User: The target is a copper chaperone from Burkholderiaceae, possibly just one domain of it.
Target sequence: MRFEVLEMTGTDDSGRIAAAVGSVDPQAEVVVDTGKRSIEVESWLYPEEFLIALYEAGYDARIRRR
Starting antibody Fv, numbered sequentially along each chain: VH: QVQLVQSGAEVKKPGSSVKVSCKASGGSVSKHIISWVRQAPGQGLEWMGWIFQALGLTNYAQKFQGRVIITADESSNTAYMELNSLKSEDTAVYYCAKSPPGRGRSPPVDRYRTLGIWGQGTMVTVSS VL: DIVLTQTPLSLPVSLGDQASISCRSSQSVDDILGPNYFHWYLQKPGQSPKLLIYKASNRDSGVPDRFSGSGSGTDFTLKISRVEAEDLGVYFCSQTRLLFRATFGAGTKLELK

Predicted complex (target, then binder):
Amino acid sequence: MRFEVLEMTGTDDSGRIAAAVGSVDPQAEVVVDTGKRSIEVESWLYPEEFLIALYEAGYDARIRRR
Amino acid sequence: QVQLVQSGAEVKKPGSSVKVSCKASGGSVSKHIISWVRQAPGQGLEWMGWIFQALGLTNYAQKFQGRVIITADESSNTAYMELNSLKSEDTAVYYCAKSPPGRGRSPPVDRYRTLGIWGQGTMVTVSS
Amino acid sequence: DIVLTQTPLSLPVSLGDQASISCRSSQSVDDILGPNYFHWYLQKPGQSPKLLIYKASNRDSGVPDRFSGSGSGTDFTLKISRVEAEDLGVYFCSQTRLLFRATFGAGTKLELK
């Protein structure tokens, strides 16, 4: 699944995003592309799980179709 | 200190609808998950659904899908649960509940998916 | 849906007794699926439910240390080391594994003999 982040909040966004994703699914694989403001998550969970976690970490994200 | 204050008791006829309000004092209703749980007299707890207004998300228990509408109004800091096509089996106390704050000094792992703050409950009686 | 089965449904005690309440889920709530989203609530007579234990073993703020939670997978236990009068009421186990979709056990009534 793929998300677009409206704004990155500063330095270490990759670390904060990985922590937020891992708080929902510790087995998820996450790839952050800060240049494209995009997040790819490999998980069997629904995208809403990660939208909520990202929001609580301070990131406004939306689901993107590939 | 966050409190959830619900609207007063209601008596309804079968086939009608009820809309229960849940006003937060302190904290934002739109920035947290607000859940609705009911309890029939002498029975256990039954989850009905939740809203996360800041993300535009709702989620309903299958049993209530099509009969329940959960909404929130940020300007009044109030969540609502509307239950349509009422039956006598819908006689229950209806609770709203909110997760504890998961931000600030708490790490992200402290997001508990719990119902930490509960309203006082609203008795809805459905009778002919 | 994940079904939670509590035992016993009624637990008569004397004050000062140790009490133990079990809850079994129909599906695993840990391991490869992420954190333990398993919780305990107490509903005292005439009151709203209150959170006691979250994530199987963590006491909520203000909960006395005589309450302890344990378990993983499908089997969870709440223990009260020394029952006090304020502990009387109905205990519910709960899970919120997927999308905060809660299910509850039927409840265990802790009451005086």
């Amino acid at each position: 699944m793929r998300f677009e982040v409206l704004e990155m909040t500063g330095t270490d966004d990759s670390g904060r995003i990985a922590a937020a994703v891992g708080s929902v699914d510790p087995q998820a694989e996450v790839v952050v592309d800060t240049g494209k403001r995009s997040i790819e998550v490999e998980s069997w969970l629904y995208p809403e799980e990660f939208l909520i976690a990202l929001y609580e970490a301070g990131y406004d994200a939306r689901i993107r179709r590939r | 200190q966050v409190q959830l204050v619900q609207s007063g008791a209601e008596v309804k006829k079968p086939g009608s609808s009820v809309k229960v309000s849940c006003k937060a004092s302190g904290g934002s209703v739109s920035k947290h998950i607000i859940s609705w749980v009911r309890q029939a007299p002498g029975q256990g707890l039954e989850w009905m659904g939740w809203i996360f207004q800041a993300l535009g998300l709702t989620n309903y228990a299958q049993k209530f899908q099509g009969r329940v509408i959960i909404t929130a109004d940020e300007s009044s800091n109030t969540a609502y649960m509307e239950l349509n096509s009422l039956k006598s089996e819908d006689t229950a106390v209806y609770y709203c509940a909110k997760s504890p704050p998961g931000r600030g000094r708490s790490p992200p792992v402290d997001r508990y998916r719990t119902l930490g703050i509960w309203g006082q409950g609203t008795m809805v009686t459905v009778s002919s | 849906d994940i079904v939670l089965t509590q035992t016993p449904l009624s637990l008569p005690v004397s004050l000062g007794d140790q009490a133990s309440i079990s809850c079994r889920s129909s599906q695993s709530v840990d391991d490869i699926l992420g954190p333990n989203y398993f919780h305990w609530y107490l509903q005292k007579p005439g009151q709203s439910p209150k959170l006691l234990i979250y994530k199987a073993s963590n006491r909520d703020s203000g909960v006395p240390d005589r309450f302890s939670g344990s378990g993983s997978g499908t089997d969870f236990t709440l223990k009260i080391s020394r029952v006090e009068a304020e502990d009387l009421g109905v205990y519910f186990c709960s899970q919120t594994r997927l999308l905060f979709r809660a299910t509850f056990g039927a409840g265990t009534k802790l009451e005086l003999k």

Expert: All structures and outcomes here come from structure prediction and have not been tested experimentally.

User: Does heavy-chain L55P make this antibody a better binder?

Expert: No, it is predicted to be much worse. In the parent, this CDR-H2 leucine rests against L51, I52 and Y55 on a target helix. The mutant cannot be placed reliably on the target. Proline probably gives up that hydrophobic cover and may also distort the loop.

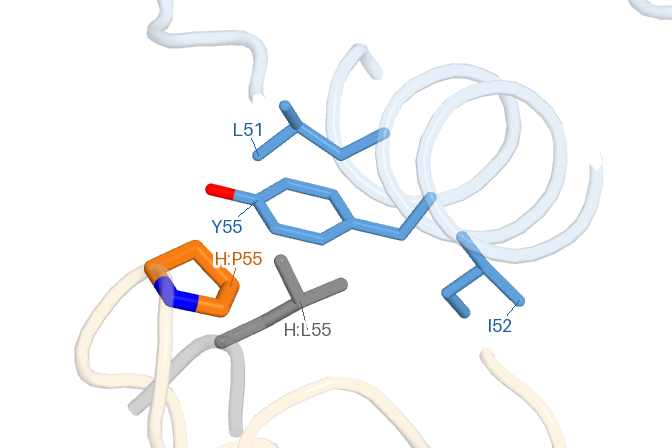
Heavy-chain L55P, with the old side chain gray, the new one orange and target residues L51, I52 and Y55 blue. Dashes in these pictures mark polar contacts in a single prediction; the text follows the consensus of the predictions, so the two can differ.

User: What verdict would you give heavy-chain R111F?

Expert: Unfavourable; predicted binding falls sharply. The CDR-H3 arginine only grazes the target's E56, and phenylalanine only grazes its I52, while light-chain I32 picks up target P26. Losing a positive charge near an acidic surface may matter, but these faint contacts do not explain so large a drop.

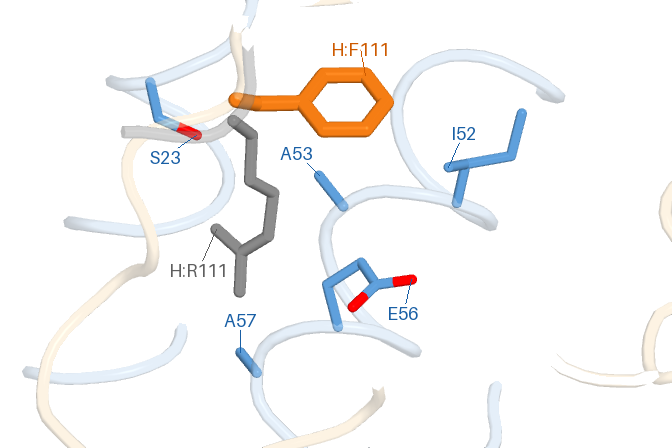
Heavy-chain R111F with target residues I52 and E56.

User: So if I introduce heavy-chain R113H, does binding go down?

Expert: Yes, it is predicted to drop steeply. This CDR-H3 arginine forms a salt bridge with the target's E49. Histidine, shorter and mostly uncharged, loses the bridge and merely brushes target I52 and E56. The antibody shifts, pulling light-chain L99 off target E48 and bringing heavy-chain R105 near the like-charged target R16. The lost bridge probably helps hold the orientation.

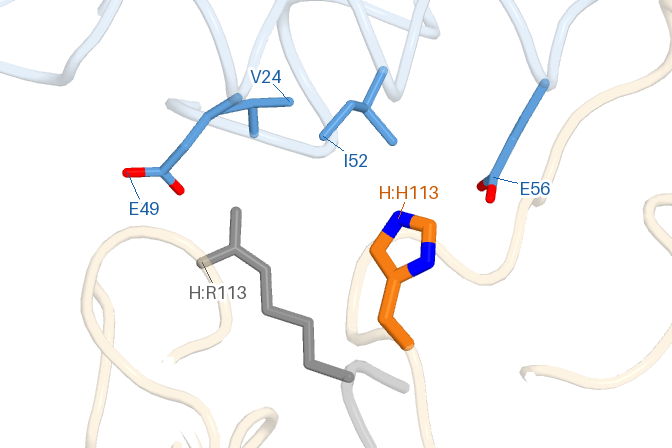
Heavy-chain R113H with target residues E49, I52 and E56.

User: Which direction does affinity move with heavy-chain F52G plus light-chain L99P?

Expert: Far downward, in the prediction. Heavy-chain F52 in CDR-H2 covers the target's I52 and Y55. Light-chain L99 in CDR-L3 lies against target Y46, E48 and E49, and its backbone hydrogen-bonds to E49. No dependable complex emerges for the mutant. Glycine removes the ring and proline has no backbone NH to donate, so either could be responsible.

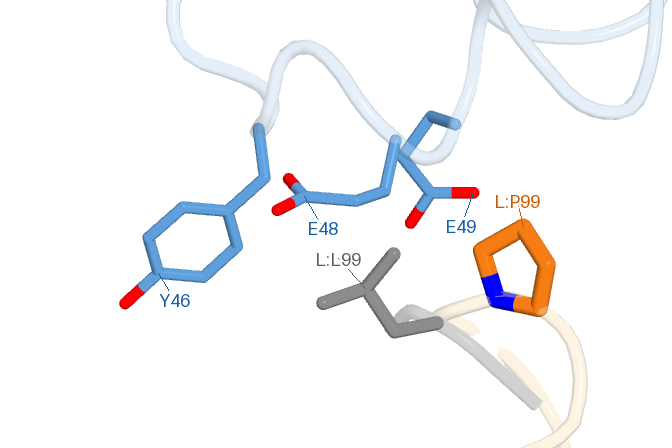
Light-chain L99P, laid onto the parent's pose, with target residues Y46, E48 and E49.

User: Do heavy-chain P108L and light-chain G34N make a better binder?

Expert: No, a much worse one is predicted. Heavy-chain P108 in CDR-H3 skims the target's S23, whereas leucine settles against its A20 and E56. In CDR-L1, glycine skims target V24 and P26, and asparagine only P26. The antibody shifts. Proline and glycine both shape backbones, so altered loop geometry may outweigh the added contact.

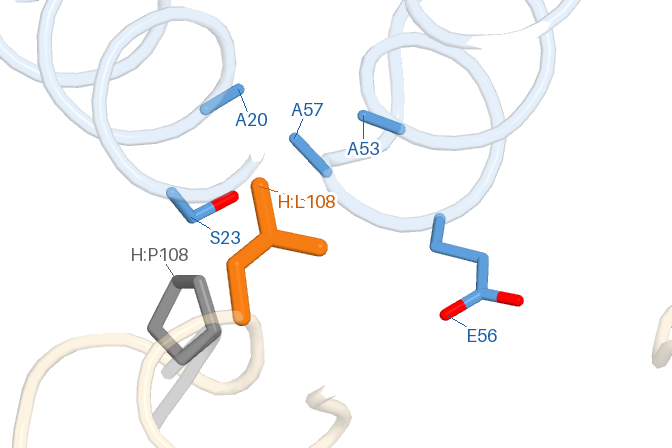
Heavy-chain P108L with target residues A20, S23 and E56.

User: How would you judge light-chain L33S with light-chain R97L?

Expert: Unfavourable; modelled binding goes down. L33 in CDR-L1 lightly touches the target's W44, and serine holds no lasting contact. R97 in CDR-L3 brushes target W44, L45 and E49, while leucine brushes only E49. Thinner cover of W44 or the lost charge near E49 could explain it.

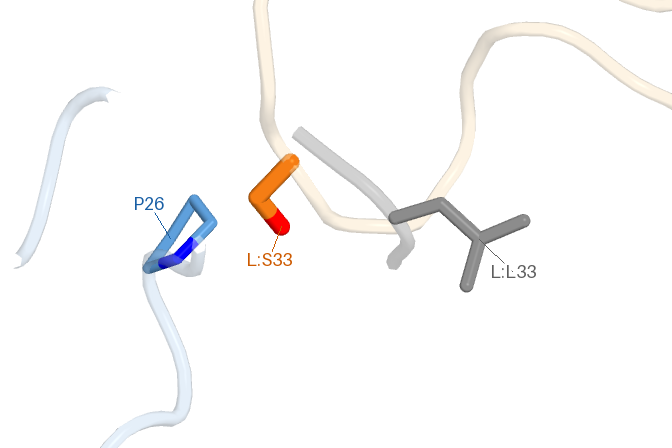
Light-chain L33S with target residue P26, the parent laid onto the mutant's pose.

User: If I pair light-chain P35N with light-chain R97L instead, does binding go down?

Expert: Yes, it is expected to fall a long way. P35 in CDR-L1 only grazes the target's S23, and R97 has its light contacts with target W44, L45 and E49, yet the mutant finds no reliable placement. Proline may be holding CDR-L1 in shape. Both mutants carrying R97L lose ground, but neither isolates it.

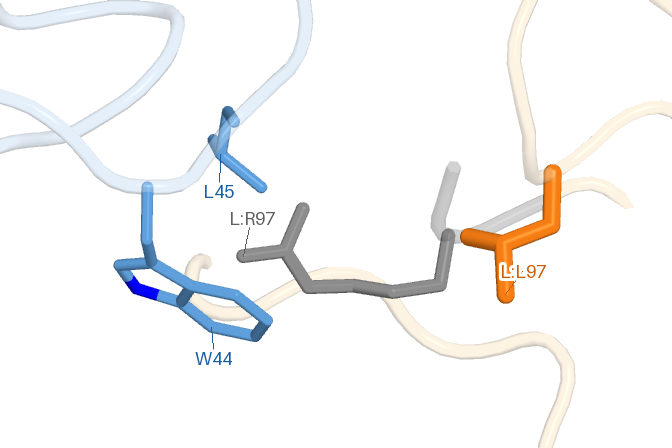
Light-chain R97L with target residues W44 and L45.

User: Which way does affinity move with heavy-chain I33V?

Expert: Sharply downward, by prediction. The CDR-H1 isoleucine leans on the target's I52, and valine, one carbon shorter, no longer reaches it steadily. CDR-H3 gains backbone hydrogen bonds to target G58 and R16, but also sets heavy-chain R105 beside the positive R16. The gap over I52 probably costs this parent more than those bonds return.

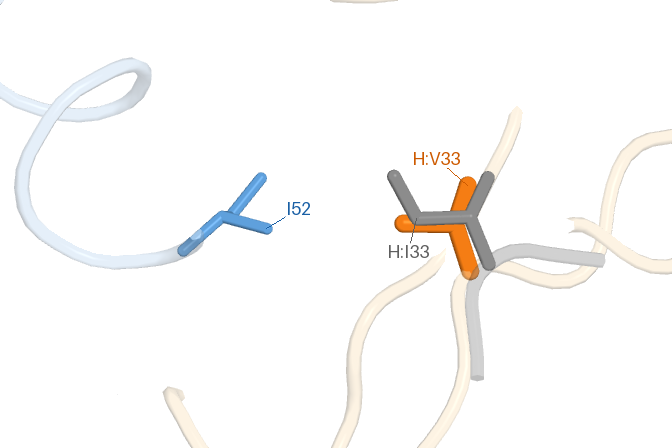
Heavy-chain I33V with target residue I52.

User: Do heavy-chain L57F and light-chain L99Y improve the binder?

Expert: No, the prediction is far worse. At heavy-chain 57 in CDR-H2, phenylalanine keeps leucine's contacts with target E48 and I52 and adds L51. The light-chain tyrosine still meets target Y46 and E49, but loses E48 and the backbone hydrogen bond to E49. The antibody shifts, again bringing heavy-chain R105 near target R16. One or both rings may be too bulky.

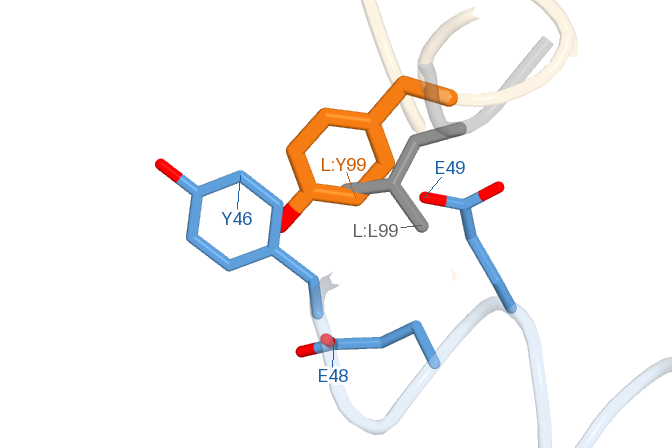
Light-chain L99Y with target residues Y46, E48 and E49.

User: What is your verdict on heavy-chain V109P?

Expert: Favourable; predicted binding goes up. Neither valine nor proline makes steady target contact from this CDR-H3 position. Nearby, however, the backbone of heavy-chain G104 now hydrogen-bonds to the target's R16, and heavy-chain S106 rests against R16 and bonds to its backbone. Proline probably steers the loop into a shape that presents these residues. This mutant becomes the parent.

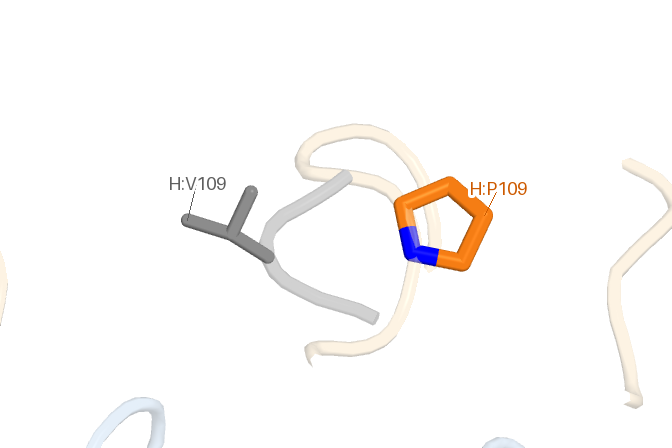
Heavy-chain V109P, the earlier parent laid onto the mutant's pose, with no target residue close enough to draw.

User: So if I add heavy-chain R111P, does binding go down?

Expert: Yes, it drops in the prediction. R111 has no steady target contact in this parent, and neither does proline, but heavy-chain G104 and S106 lose their hold on target R16. The effect looks indirect, perhaps through loop shape or through the charge that R111F also removes.

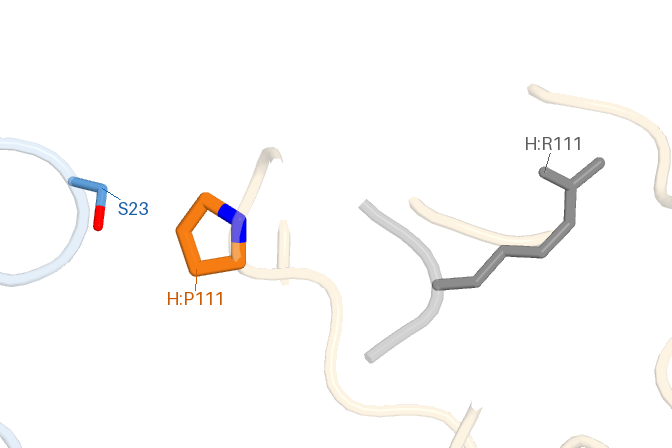
Heavy-chain R111P with target residue S23, the parent laid onto the mutant's pose.

User: Where does affinity go with heavy-chain P101I and heavy-chain G104S?

Expert: Upward, as modelled. Both sit in CDR-H3. Isoleucine reaches the target's Y55, where proline had no steady contact. Serine keeps glycine's backbone hydrogen bond with target E56 but drops the one to R16. The antibody shifts, and heavy-chain R105 gains a salt bridge to target D13 and a hydrogen bond to the G58 backbone.

These gains seem to outweigh the losses, which include heavy-chain I33 on target I52 and heavy-chain S106's bond to target R16. The credit cannot be split, and both mutations join V109P in the new parent.

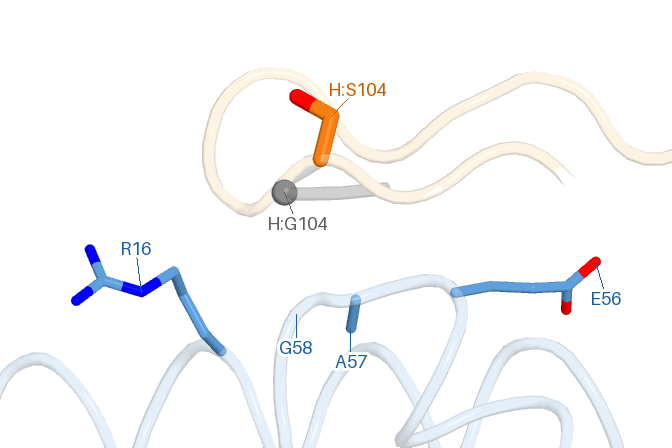
Heavy-chain G104S with target residues R16, E56 and G58.

User: Do heavy-chain R105W and light-chain L99T make a better binder?

Expert: No, a far worse one, by prediction. Tryptophan lies against the target's T9, G58 and Y59, but gives up arginine's salt bridge to D13 and hydrogen bond to G58. Threonine keeps light-chain 99's backbone bond to target E49 but loses E48. Heavy-chain L57 also leaves target I52. The missing polar bonds are a plausible cause, though threonine may share the blame.

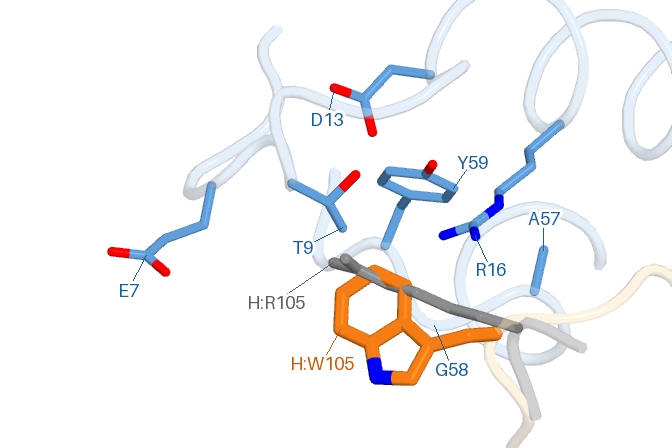
Heavy-chain R105W with target residues T9, D13, G58 and Y59.

User: What verdict do heavy-chain F52Q and heavy-chain P109R get?

Expert: Unfavourable; computed binding goes down. Glutamine abandons the target's I52 and only skims Y55. P109 rests on target E56 in this parent, and arginine there forms a salt bridge to E56, touches S23 and hydrogen-bonds to the A53 backbone. Elsewhere, heavy-chain L55, I101 and R105 lose target L51, Y55 and D13, respectively. The new polar bonds apparently cannot repay those losses.

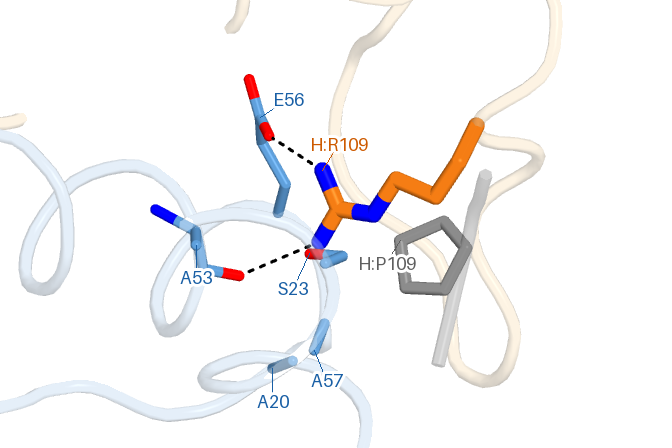
Heavy-chain P109R with target residues S23, A53 and E56, the parent laid onto the mutant's pose.

User: If I introduce heavy-chain R103L, does binding go down?

Expert: Yes, predicted binding drops heavily. This CDR-H3 arginine lies along the target's Y55 and G58, hydrogen-bonds to both backbones and forms a salt bridge with D60. Leucine keeps only the Y55 contact, and light-chain L98 comes off target W44. The end of this target helix seems to need arginine's charged, hydrogen-bonding tip.

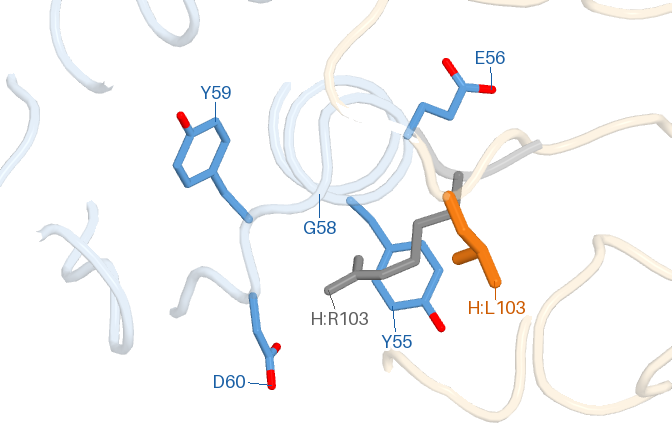
Heavy-chain R103L with target residues Y55, G58 and D60.

User: Which direction does affinity take with heavy-chain R103K and heavy-chain P109R?

Expert: Steeply downward, in the prediction. Lysine still touches the target's Y55 and G58 and bridges to D60, but loses the hydrogen bonds to their backbone. Arginine at 109 finds no steady contact this time, so proline's contact with target E56 goes unreplaced. Charge alone may not suffice at 103, though losing the proline could also contribute.

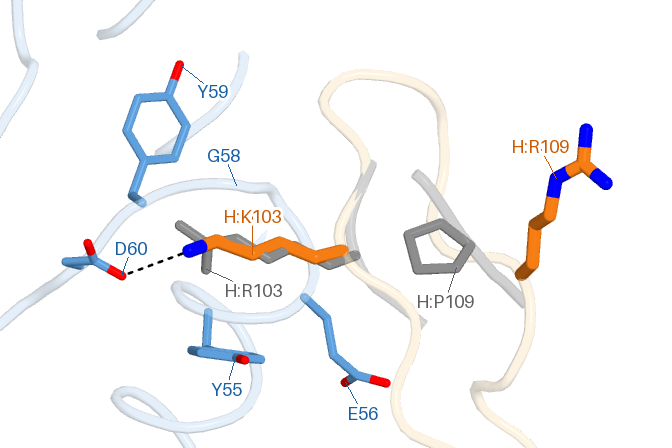
Heavy-chain R103K and P109R with target residues Y55, E56, G58 and D60.

User: Do heavy-chain R111G and light-chain L98R make a better binder?

Expert: No, a worse one is predicted. In this parent, R111 hydrogen-bonds to the target's S23 and forms a salt bridge with E56, which glycine merely grazes. In CDR-L3, arginine keeps leucine's contact with target W44 and adds L45. The heavy-chain loss is the likelier cause, since the other replacements of R111 also fare worse, but it is not isolated here.

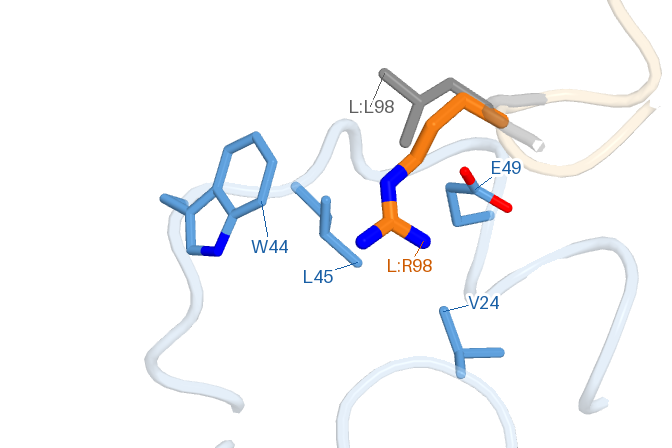
Light-chain L98R with target residues W44 and L45.

User: Which design comes out best, and what does this target want from a binder?

Expert: The best carries heavy-chain P101I, G104S and V109P. It is predicted to bind far better than the starting antibody, with a confidently modelled interface.
Its sequence: VH: QVQLVQSGAEVKKPGSSVKVSCKASGGSVSKHIISWVRQAPGQGLEWMGWIFQALGLTNYAQKFQGRVIITADESSNTAYMELNSLKSEDTAVYYCAKSPIGRSRSPPPDRYRTLGIWGQGTMVTVSS VL: DIVLTQTPLSLPVSLGDQASISCRSSQSVDDILGPNYFHWYLQKPGQSPKLLIYKASNRDSGVPDRFSGSGSGTDFTLKISRVEAEDLGVYFCSQTRLLFRATFGAGTKLELK

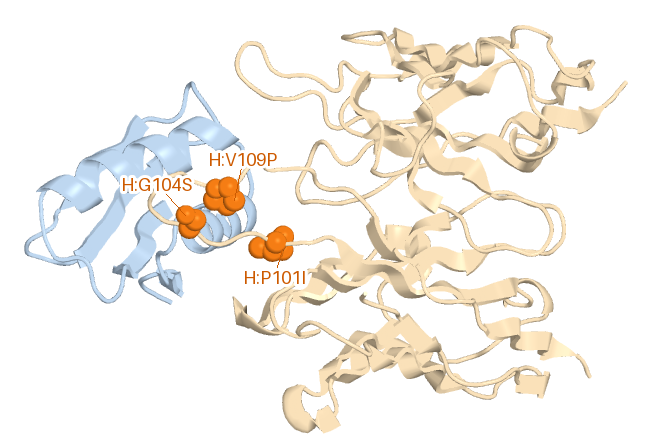
The final complex, with the target pale blue, the antibody pale orange and the side chains that differ from the start as orange spheres.

The predictions favor hydrophobic cover for the target helix bearing L51, I52 and Y55, supplied by heavy-chain W50, F52, A54, L55, L57 and I101 and light-chain F100. Beside it, they favor leucine at light-chain 99, against target Y46, E48 and E49 with a backbone bond to E49. Light-chain L98 and L33 cover target W44 and P26.

Around that patch, they favor CDR-H3 arginines facing the target's acidic residues: heavy-chain R103 with D60, R105 with D13, R111 with E56 and R113 with E49. Hydrogen bonds to the target backbone at Y55 and G58 also appear valuable, and proline at heavy-chain 109 seems to help shape the loop.

They argue against replacing those arginines, shortening heavy-chain I33, or putting proline at heavy-chain 55 or 111. On the weaker evidence of paired mutations, they also discourage removing the ring at heavy-chain 52, changing light-chain L99, or adding contacts at the cost of existing hydrogen bonds and loop shape.